# Sequence changes at the interface of an antibody Fv with UPF0235 protein KC479_03170

The target is the bacterial UPF0235 protein KC479_03170, and the binder is an antibody Fv, a paired heavy-chain and light-chain variable domain.

Target sequence: MRLKVRLIPRASRDAIAGFDASGNLRIRVTAPPVNGAANAAMLKLVARRLRLAPTSVVLVQGAASRTKVLDVPLDEEAVRSRLRH

Starting Fv, and the first parent sequence: VH: DVQLQESGPSLVKPSQTLSLTCSVTGDIERVTEVSWIRKFPGNRLEYMGFVDFEDRTKYNPSLKSRISITRDTSKNQYYLDLNSVTTEDTATYYCANGLLFYWGQGTLVTVSA VL: DIVLTQSPATLSVTPGNSVSLSCRASQSIYNFLHWYQQKSHESPRLLIKYASILDSGIPSRFSGSGSGTDFTLSINSVETEDFGMYFCQQNANMPFTFGGGTKLEIK

Modelled complex:
């Protein structure tokens, strides 16, 4: 599925903070928004939280935008279920 | 499939504004962010900037205030304006999605008196 | 700006032989490096995204490796349709940048 996310860099800790009203998954990373560090931390955090291989979560839109789209090899129900655990 | 296609004039005089349109057709959901790229004579590629689905832009600092990228979502069209052109702006211009995974065919723009 | 240095500038190969193309970044870009092929009078064609992920429809003779600053595109058993220009591109930091290219030509 295509997962819409909002990346919040320079946060106090790494966390997945749930969906906002627009359906974006809020993702907080401590990494700064430079040289791909925040994007790399986001992809790692999402893959780990969803128990997916690191290369299976792919950024497909918004490399330099705060709102991004990830391609995730799960359907939306599976993503939401794994985020509750 | 998604298709991107550039259109606009092939010849522009120095000091004028170069204006191009990118039309997106097919699976338009794959393209909500459009980048512009140009290829100079001699095969050097330069990223120009993008506009996203929230109308946010980021531009290459080399183009500073000369560049404007806009969109019309009702037409699935994206626009490039490059002001005050010189012969050094002669290039093949491409539109692509924001990550550069899908490219248009390119259009050659010559800046000449 | 992040500078991408491609080498060699030109690579001559007999079809059936294997080749490797190099791209080096001026600073770490993690895996945010992509490889493109461009033939004369055509637009760039995505081959590899994120250093190692083969794009859909690209033949398996293409592969990518590397992370950080040093990246390699490999073509196993070059075919006649593989001749042309190859570019690396980074999207780790704005402005996004391209390498100078490697021309793959018939020996």

The structures and the binding outcomes below all come from a structure-prediction model, and none has been measured. Residues are numbered sequentially along each chain.

## CDR-H2 and the light-chain loops

The first step pairs two mutations, heavy-chain aspartate 52 to threonine in CDR-H2 and light-chain serine 28 to asparagine in CDR-L1. After them, the binder is predicted to hold on to the target about as tightly as the parent sequence does, so neither is kept. Asp52 only grazes the target's Ser65, and Thr52 has no lasting contact. Ser28 and its replacement both sit at the margin of the target's Asn35. Contacts also disappear elsewhere: heavy-chain Phe53 no longer packs against the target's Thr67, heavy-chain Lys58 loses a hydrogen bond to the backbone of Ala64, and light-chain Tyr30 leaves Asn35. The contacts do not explain why these losses carry no predicted cost.

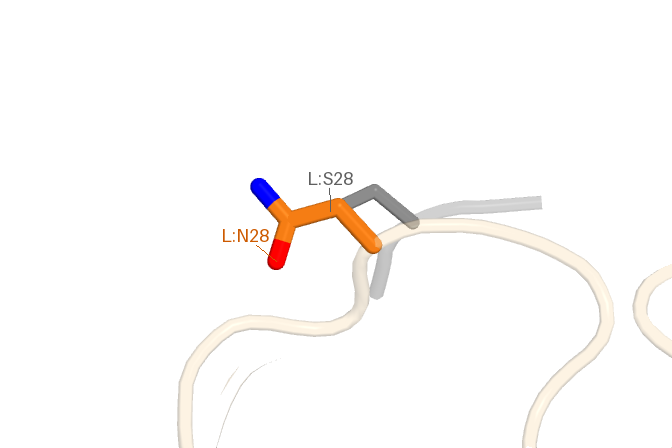
Light-chain serine 28 to asparagine, with the old side chain in gray and the new one in orange; no target residue, which would be blue, is close enough to be drawn. Only one of the repeated predictions is pictured each time, with dashes for its possible hydrogen bonds; the text follows the consensus of the predictions, so the two can differ.

The second step makes one mutation in CDR-L3, light-chain alanine 92 to histidine. Its predicted effect on the binder's hold on the target is much looser binding, and the parent sequence stands. Ala92 packs against the target's Asn35 and pairs backbone to backbone with Gly36. With His92, the model no longer finds a placement it trusts. A likely reason is size: alanine fits closely against this loop, and the larger histidine ring may not.

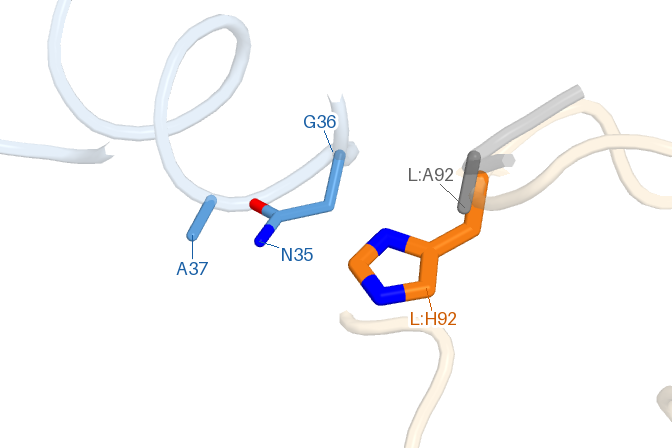
Light-chain alanine 92 to histidine, with the target's Asn35, Gly36 and Ala37.

The third step combines heavy-chain phenylalanine 53 to tryptophan with light-chain asparagine 91 to arginine. The bottom line is far poorer predicted binding, and neither mutation is carried forward. In the parent sequence, Phe53 packs against the target's Thr67 and Asn91 against Ala63. Both new side chains are larger, and arginine also brings a charge to a small apolar residue. Either could disturb the fit, but the step does not separate them, and the model places the variant without confidence.

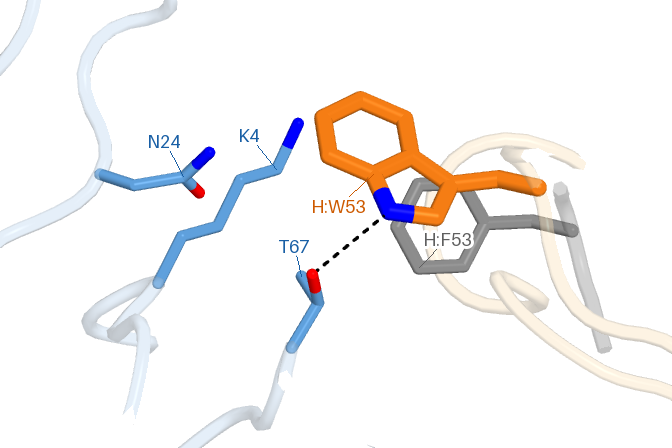
Heavy-chain phenylalanine 53 to tryptophan, with the target's Lys4, Asn24 and Thr67.

The fourth step turns to CDR-L2, with light-chain tyrosine 50 to histidine. After this mutation, the predicted affinity for the target is about the same, and the parent sequence is retained. Tyr50 packs against the target's Val58 and Leu59 and hydrogen-bonds to the backbone of Leu59. His50 gives up the packing but keeps the hydrogen bond. The packing therefore appears to contribute little to the predicted hold.

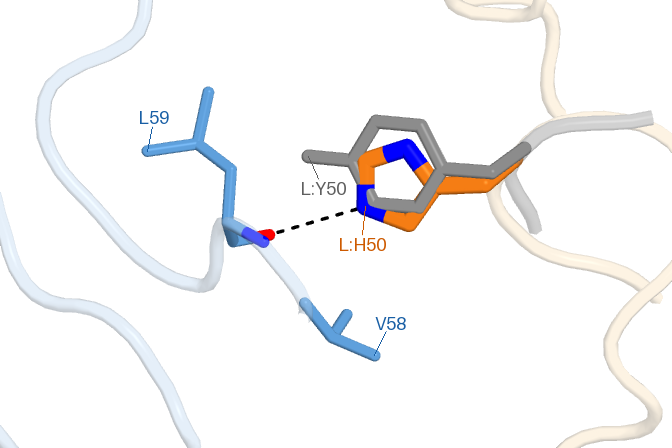
Light-chain tyrosine 50 to histidine, with the target's Val58 and Leu59.

## The base of CDR-H3 and the Arg66 edge

The fifth step places a charge in CDR-H3 through heavy-chain asparagine 97 to arginine. After it, the binder is predicted to hold on to the target far more loosely than the parent sequence does, and the mutation is dropped. Asn97 lies at the fringe of the target's Val60, with only slight contact. Arg97 leaves the model without a reliable placement, plausibly because a long, charged side chain is poorly suited to a position beside an apolar valine.

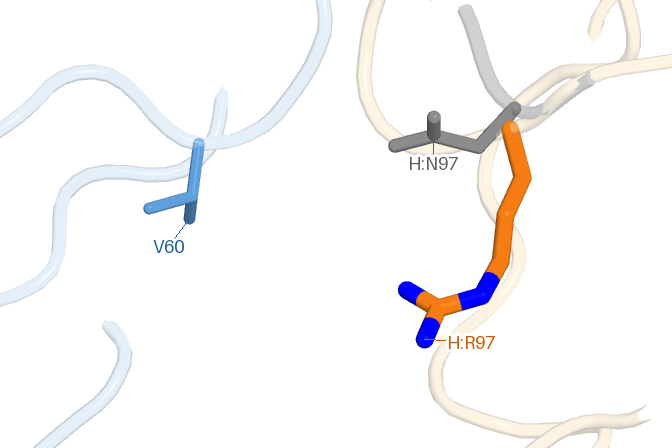
Heavy-chain asparagine 97 to arginine, with the variant laid onto the earlier design's pose beside the target's Val60.

The sixth step joins heavy-chain arginine 56 to tyrosine, in CDR-H2, with light-chain glutamine 27 to leucine, in CDR-L1. The predicted effect on the binder's hold is much tighter binding, and both mutations enter the new parent sequence. Arg56 lies against the target's Arg66, a contact between like charges. Tyr56 packs against both Ser65 and Arg66 without that repulsion, which may be part of the gain. Leu27 packs against the target's Asn35, which Gln27 only touches lightly. Heavy-chain Glu33 also gains two hydrogen bonds, one from its backbone to Gln61 and one from its side chain to the backbone of Gly62, and heavy-chain Phe50 reaches Ser65. Light-chain Asn93 stops packing against Asn35. The two mutations arrive together, so their shares cannot be divided.

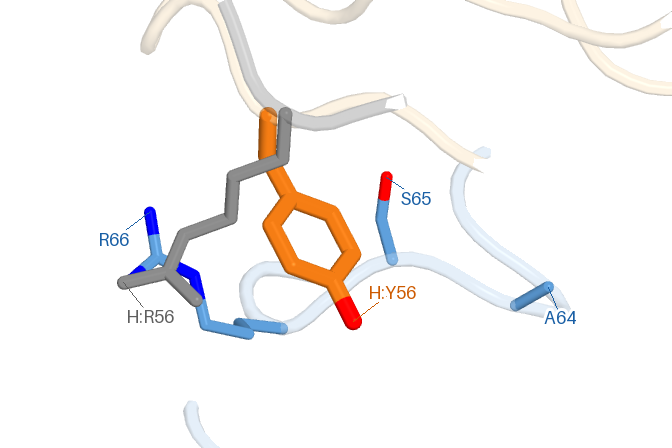
Heavy-chain arginine 56 to tyrosine, with the target's Ala64, Ser65 and Arg66.

## CDR-H2 over Thr67 and CDR-L1 over the helix

The seventh step makes two mutations in CDR-H2, heavy-chain phenylalanine 53 to histidine and lysine 58 to methionine. The bottom line is far poorer predicted binding, and the parent sequence is unchanged. His53 still packs against the target's Thr67. Met58 cannot replace the hydrogen bond from Lys58 to the backbone of Ala64, and it scarcely meets that residue. Heavy-chain Phe101 also leaves Val60, while heavy-chain Glu54 gains a salt bridge with Arg66. The lost lysine bond may matter, but it cannot be the whole explanation, since the first step loses the same bond at no predicted cost.

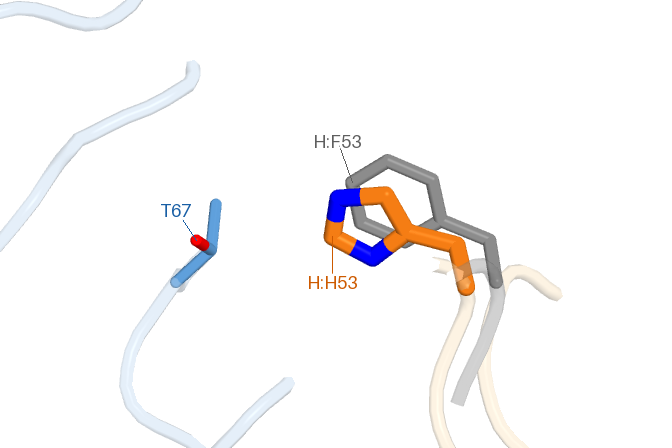
Heavy-chain phenylalanine 53 to histidine, with the target's Thr67.

The eighth step removes two light-chain aromatics, with tyrosine 30 to arginine in CDR-L1 and phenylalanine 96 to proline in CDR-L3. After these mutations, the predicted affinity for the target is far lower, and neither is kept. Tyr30 packs against the target's Gly36, Ala37 and Ala40, and Phe96 against Ala64. The model has no dependable placement for the variant. The loss of aromatic surface facing small, mostly apolar residues is a reasonable suspicion, though the step does not show which change does the harm.

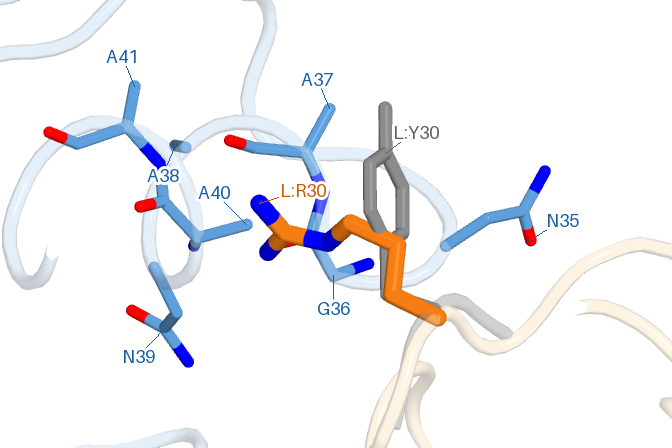
Light-chain tyrosine 30 to arginine, with the variant laid onto the earlier design's pose beside the target's helix residues from Asn35 to Ala41.

The ninth step trims the tip of CDR-H2 through heavy-chain phenylalanine 53 to glycine and glutamate 54 to threonine. After them, the binder is predicted to hold on to the target about as tightly as the parent sequence does, which therefore stays in place. Phe53 gives up its packing on the target's Thr67, and Glu54 gives up a salt bridge with Arg6 and a hydrogen bond to Thr67. Neither replacement makes a lasting contact. Heavy-chain Arg30, Thr32 and Phe101 each lose a contact too, with Gln61, Gln61 and Val60 respectively. The contact list alone would suggest a penalty, and it does not explain why none is predicted.

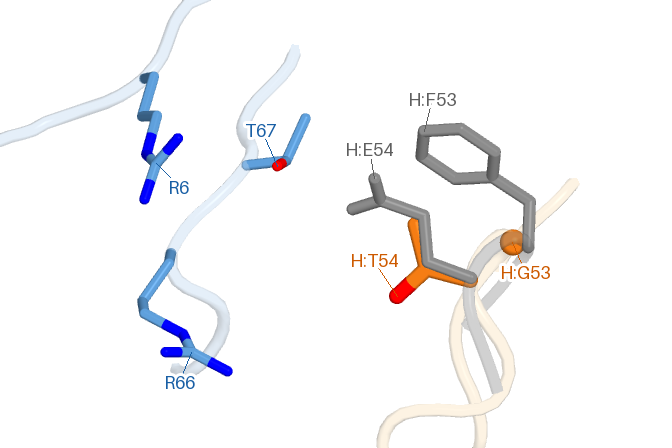
Heavy-chain phenylalanine 53 to glycine and glutamate 54 to threonine, with the target's Arg6, Arg66 and Thr67.

The tenth step makes a single mutation, heavy-chain aspartate 52 to tyrosine. Its predicted effect on the hold is looser binding, by a clear but not drastic margin, and it is not adopted. Asp52 now hydrogen-bonds to the target's Ser65. Tyr52 makes more contacts of its own, packing against Gly62, Ser65 and Thr67 and hydrogen-bonding to the backbone of Thr67. Its neighbours lose some of theirs: Thr32 leaves Gln61, Phe50 leaves Ser65, and Glu54 loses its salt bridge with Arg6. The bulk of tyrosine may gain contact at the expense of the residues around it.

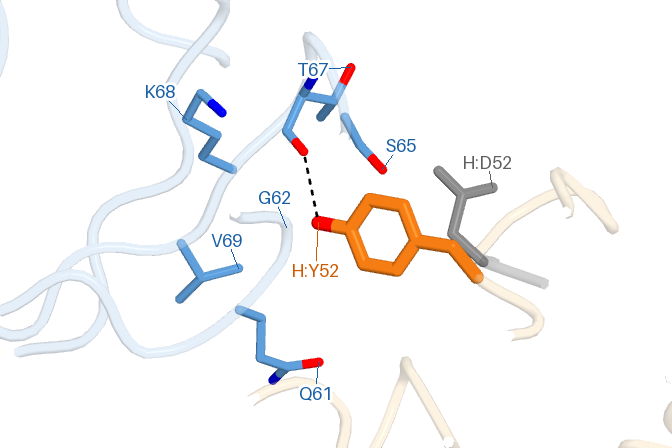
Heavy-chain aspartate 52 to tyrosine, with the target's Gln61, Gly62, Ser65, Thr67, Lys68 and Val69.

## CDR-H3 over Val60 and Gln61, and CDR-L3 at Ala64

The eleventh step adds one methyl group, with heavy-chain glycine 98 to alanine in CDR-H3. The bottom line is better predicted binding, and Ala98 joins the parent sequence. Gly98 only skims the target's Val60 and Gln61, whereas Ala98 packs against Gln61. Nearby, heavy-chain Asn97 gains a hydrogen bond to Gln61 and Thr32 packs against Val69. The small side chain probably fills space that glycine leaves open, and here the mutation stands alone, so the gain is its own.

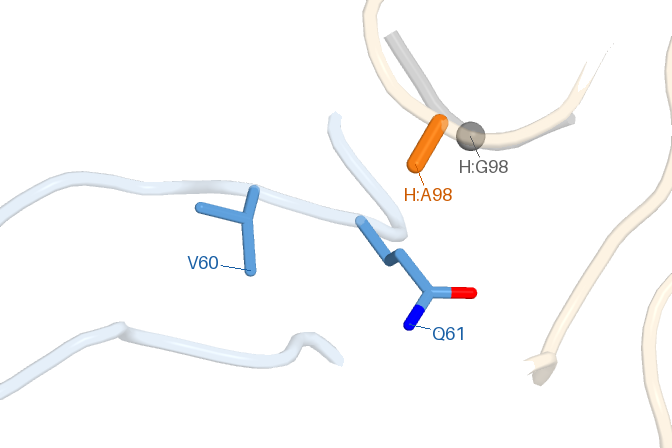
Heavy-chain glycine 98 to alanine, with the target's Val60 and Gln61.

The twelfth step pairs heavy-chain phenylalanine 53 to tyrosine with light-chain phenylalanine 96 to aspartate. After these mutations, the predicted affinity is far lower, and the parent sequence remains. Phe53 packs against the target's Thr67 and Phe96 against Ala64, and the model settles on no credible placement once both are changed. Aspartate is the more drastic exchange, putting a negative charge where an aromatic ring meets an alanine, but its role is not isolated.

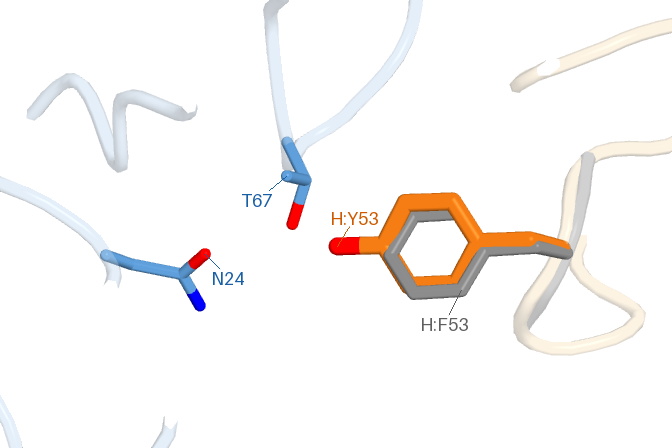
Heavy-chain phenylalanine 53 to tyrosine, with the variant laid onto the earlier design's pose beside the target's Asn24 and Thr67.

## CDR-L1 and the outer strand

The thirteenth step makes three mutations: heavy-chain asparagine 97 to leucine, light-chain leucine 27 back to glutamine, and light-chain tyrosine 30 to tryptophan. After them, the binder is predicted to hold on to the target far more loosely than the parent sequence does, and none is kept. Leu97 loses the hydrogen bond to the target's Gln61, and Gln27 returns to a faint touch on Asn35. Trp30 still packs against Gly36, Ala37 and Ala40 and hydrogen-bonds to the backbone of Asn35. Glu33 loses its hydrogen bond to Ser65, while heavy-chain Leu99 and light-chain Met94 gain packing on Gln61 and Ala64. Leucine's inability to replace asparagine's hydrogen bond may contribute, but the three effects are entangled.

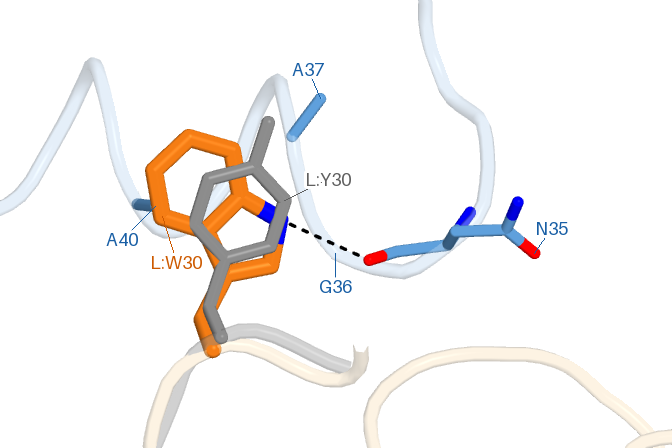
Light-chain tyrosine 30 to tryptophan, with the target's Asn35, Gly36, Ala37 and Ala40.

The fourteenth step changes heavy-chain arginine 30 to serine, heavy-chain phenylalanine 53 to aspartate and light-chain asparagine 91 to phenylalanine. The predicted effect on the hold is much looser binding, and the parent sequence carries on. Arg30 sits near the target's Arg2, an unfavourable pairing of like charges, though its backbone hydrogen-bonds to Gln61. Serine removes the repulsion, yet the model cannot place the variant with any assurance. Any relief is evidently outweighed, perhaps by the charge at position 53 or the bulk at position 91, where the parent residues pack against Thr67 and Ala63.

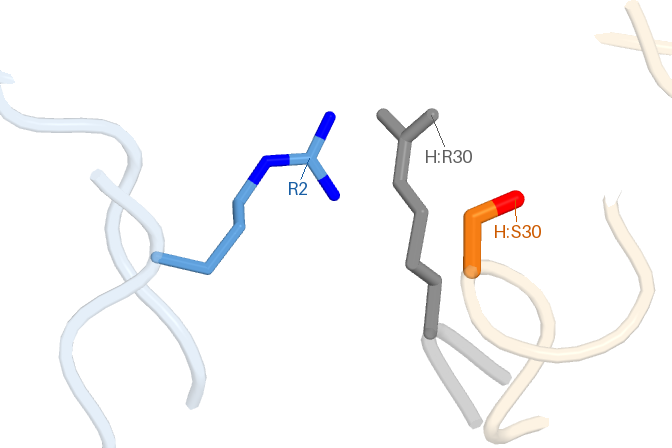
Heavy-chain arginine 30 to serine, with the target's Arg2.

The fifteenth step combines heavy-chain aspartate 52 to glutamate, heavy-chain phenylalanine 53 to lysine and light-chain phenylalanine 32 to histidine. The bottom line is far poorer predicted binding, and all three are set aside. Asp52 hydrogen-bonds to the target's Ser65, Phe53 packs against Thr67, and Phe32 packs against Gly36, Asn39, Ala40 and Leu43. No trustworthy placement emerges for the variant. Histidine is more polar than phenylalanine and may suit the apolar Ala40 and Leu43 less well, but the blame cannot be assigned.

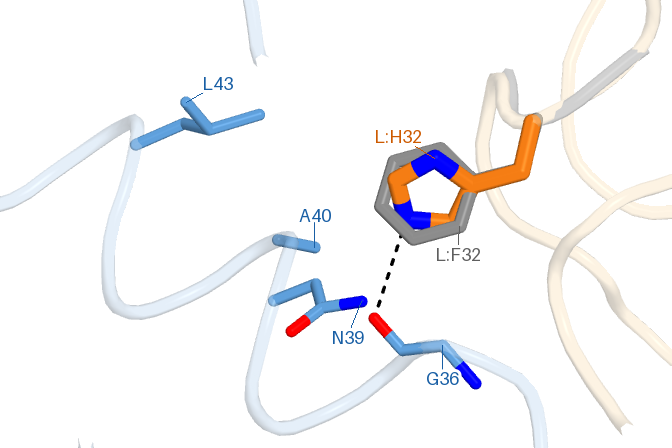
Light-chain phenylalanine 32 to histidine, with the target's Gly36, Asn39, Ala40 and Leu43.

## CDR-L2, CDR-L3 and the Asn35 loop

The sixteenth step brings together heavy-chain leucine 100 to isoleucine, light-chain tyrosine 50 to serine and light-chain asparagine 93 to glutamine. After these mutations, the predicted affinity for the target is higher, and all three are accepted. Ile100 comes just within reach of the target's Val60, where Leu100 has no steady contact. Ser50 keeps only a slight touch on Val58, losing the packing and the hydrogen bond at Leu59. Gln93 still packs against Asn35 and now hydrogen-bonds to its backbone. The longer amide side chain may help, but the gain belongs to the group.

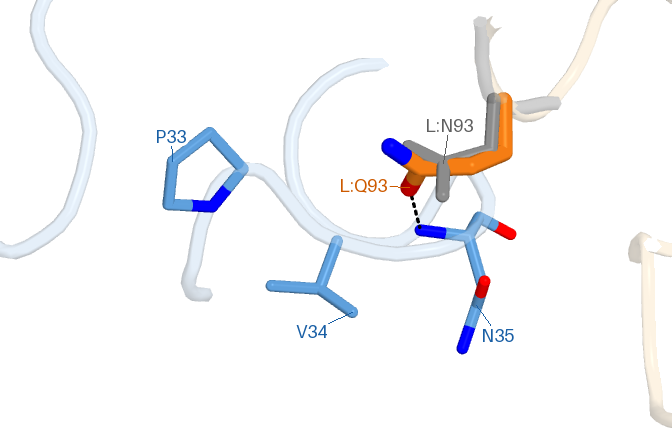
Light-chain asparagine 93 to glutamine, with the target's Pro33, Val34 and Asn35.

## The final design

The product of the sixteenth step is the best design overall, with predicted binding far better than that of the starting Fv. It carries Tyr56, Ala98 and Ile100 in the heavy chain and Leu27, Ser50 and Gln93 in the light chain.

Final Fv: VH: DVQLQESGPSLVKPSQTLSLTCSVTGDIERVTEVSWIRKFPGNRLEYMGFVDFEDYTKYNPSLKSRISITRDTSKNQYYLDLNSVTTEDTATYYCANALIFYWGQGTLVTVSA VL: DIVLTQSPATLSVTPGNSVSLSCRASLSIYNFLHWYQQKSHESPRLLIKSASILDSGIPSRFSGSGSGTDFTLSINSVETEDFGMYFCQQNAQMPFTFGGGTKLEIK

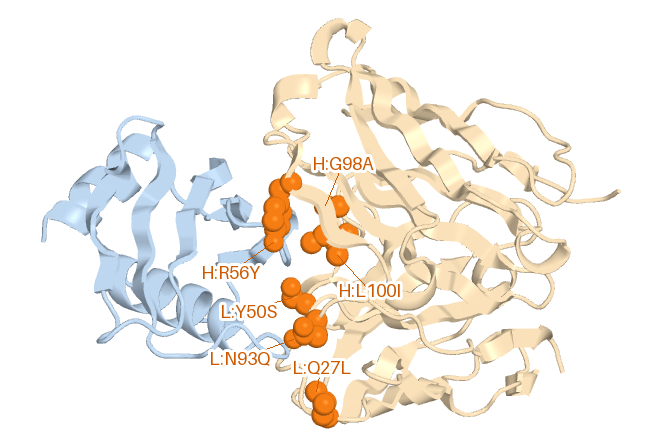
The whole final complex, with the target in pale blue, the binder in pale orange, and the side chains that differ from the start as orange spheres.

## What this target wants from a binder

The predictions favor a light chain that lays aromatic side chains over the target's Gly36, Ala37, Ala40 and Leu43. Tyr30 and Phe32 do this in the final design, and Phe96 covers Ala64. Every step that replaces one of them fares far worse, although always in company with other mutations. Ala92 is the clearer case: it should stay small, because histidine alone is predicted to be very damaging. Asn91 is best left alone, with the caution that its replacements are never tested singly. Beside Asn35, Leu27 and Gln93 both belong to improving groups.

In the heavy chain, CDR-H3 favors a small side chain at position 98, where alanine alone improves on glycine, and an uncharged polar one at position 97, where arginine alone is strongly disfavored. In CDR-H2, Tyr56 suits the Ser65 and Arg66 edge better than a like-charged arginine appears to, although its gain is shared with Leu27. Aspartate at position 52 is preferable to tyrosine, and Lys58 is prudent to keep, though its hydrogen bond is not shown to be essential.

Some contacts seem dispensable. Light-chain position 50 tolerates histidine alone and serine within an improving group. The contacts of Phe53 and Glu54 can be lost together without predicted cost, yet the other replacements of Phe53 all occur in steps that fare far worse, so that position merits caution. The predictions thus favor close fit and matched polarity over a simple accumulation of contacts, and they advise against adding bulk or charge where the target presents small, apolar residues.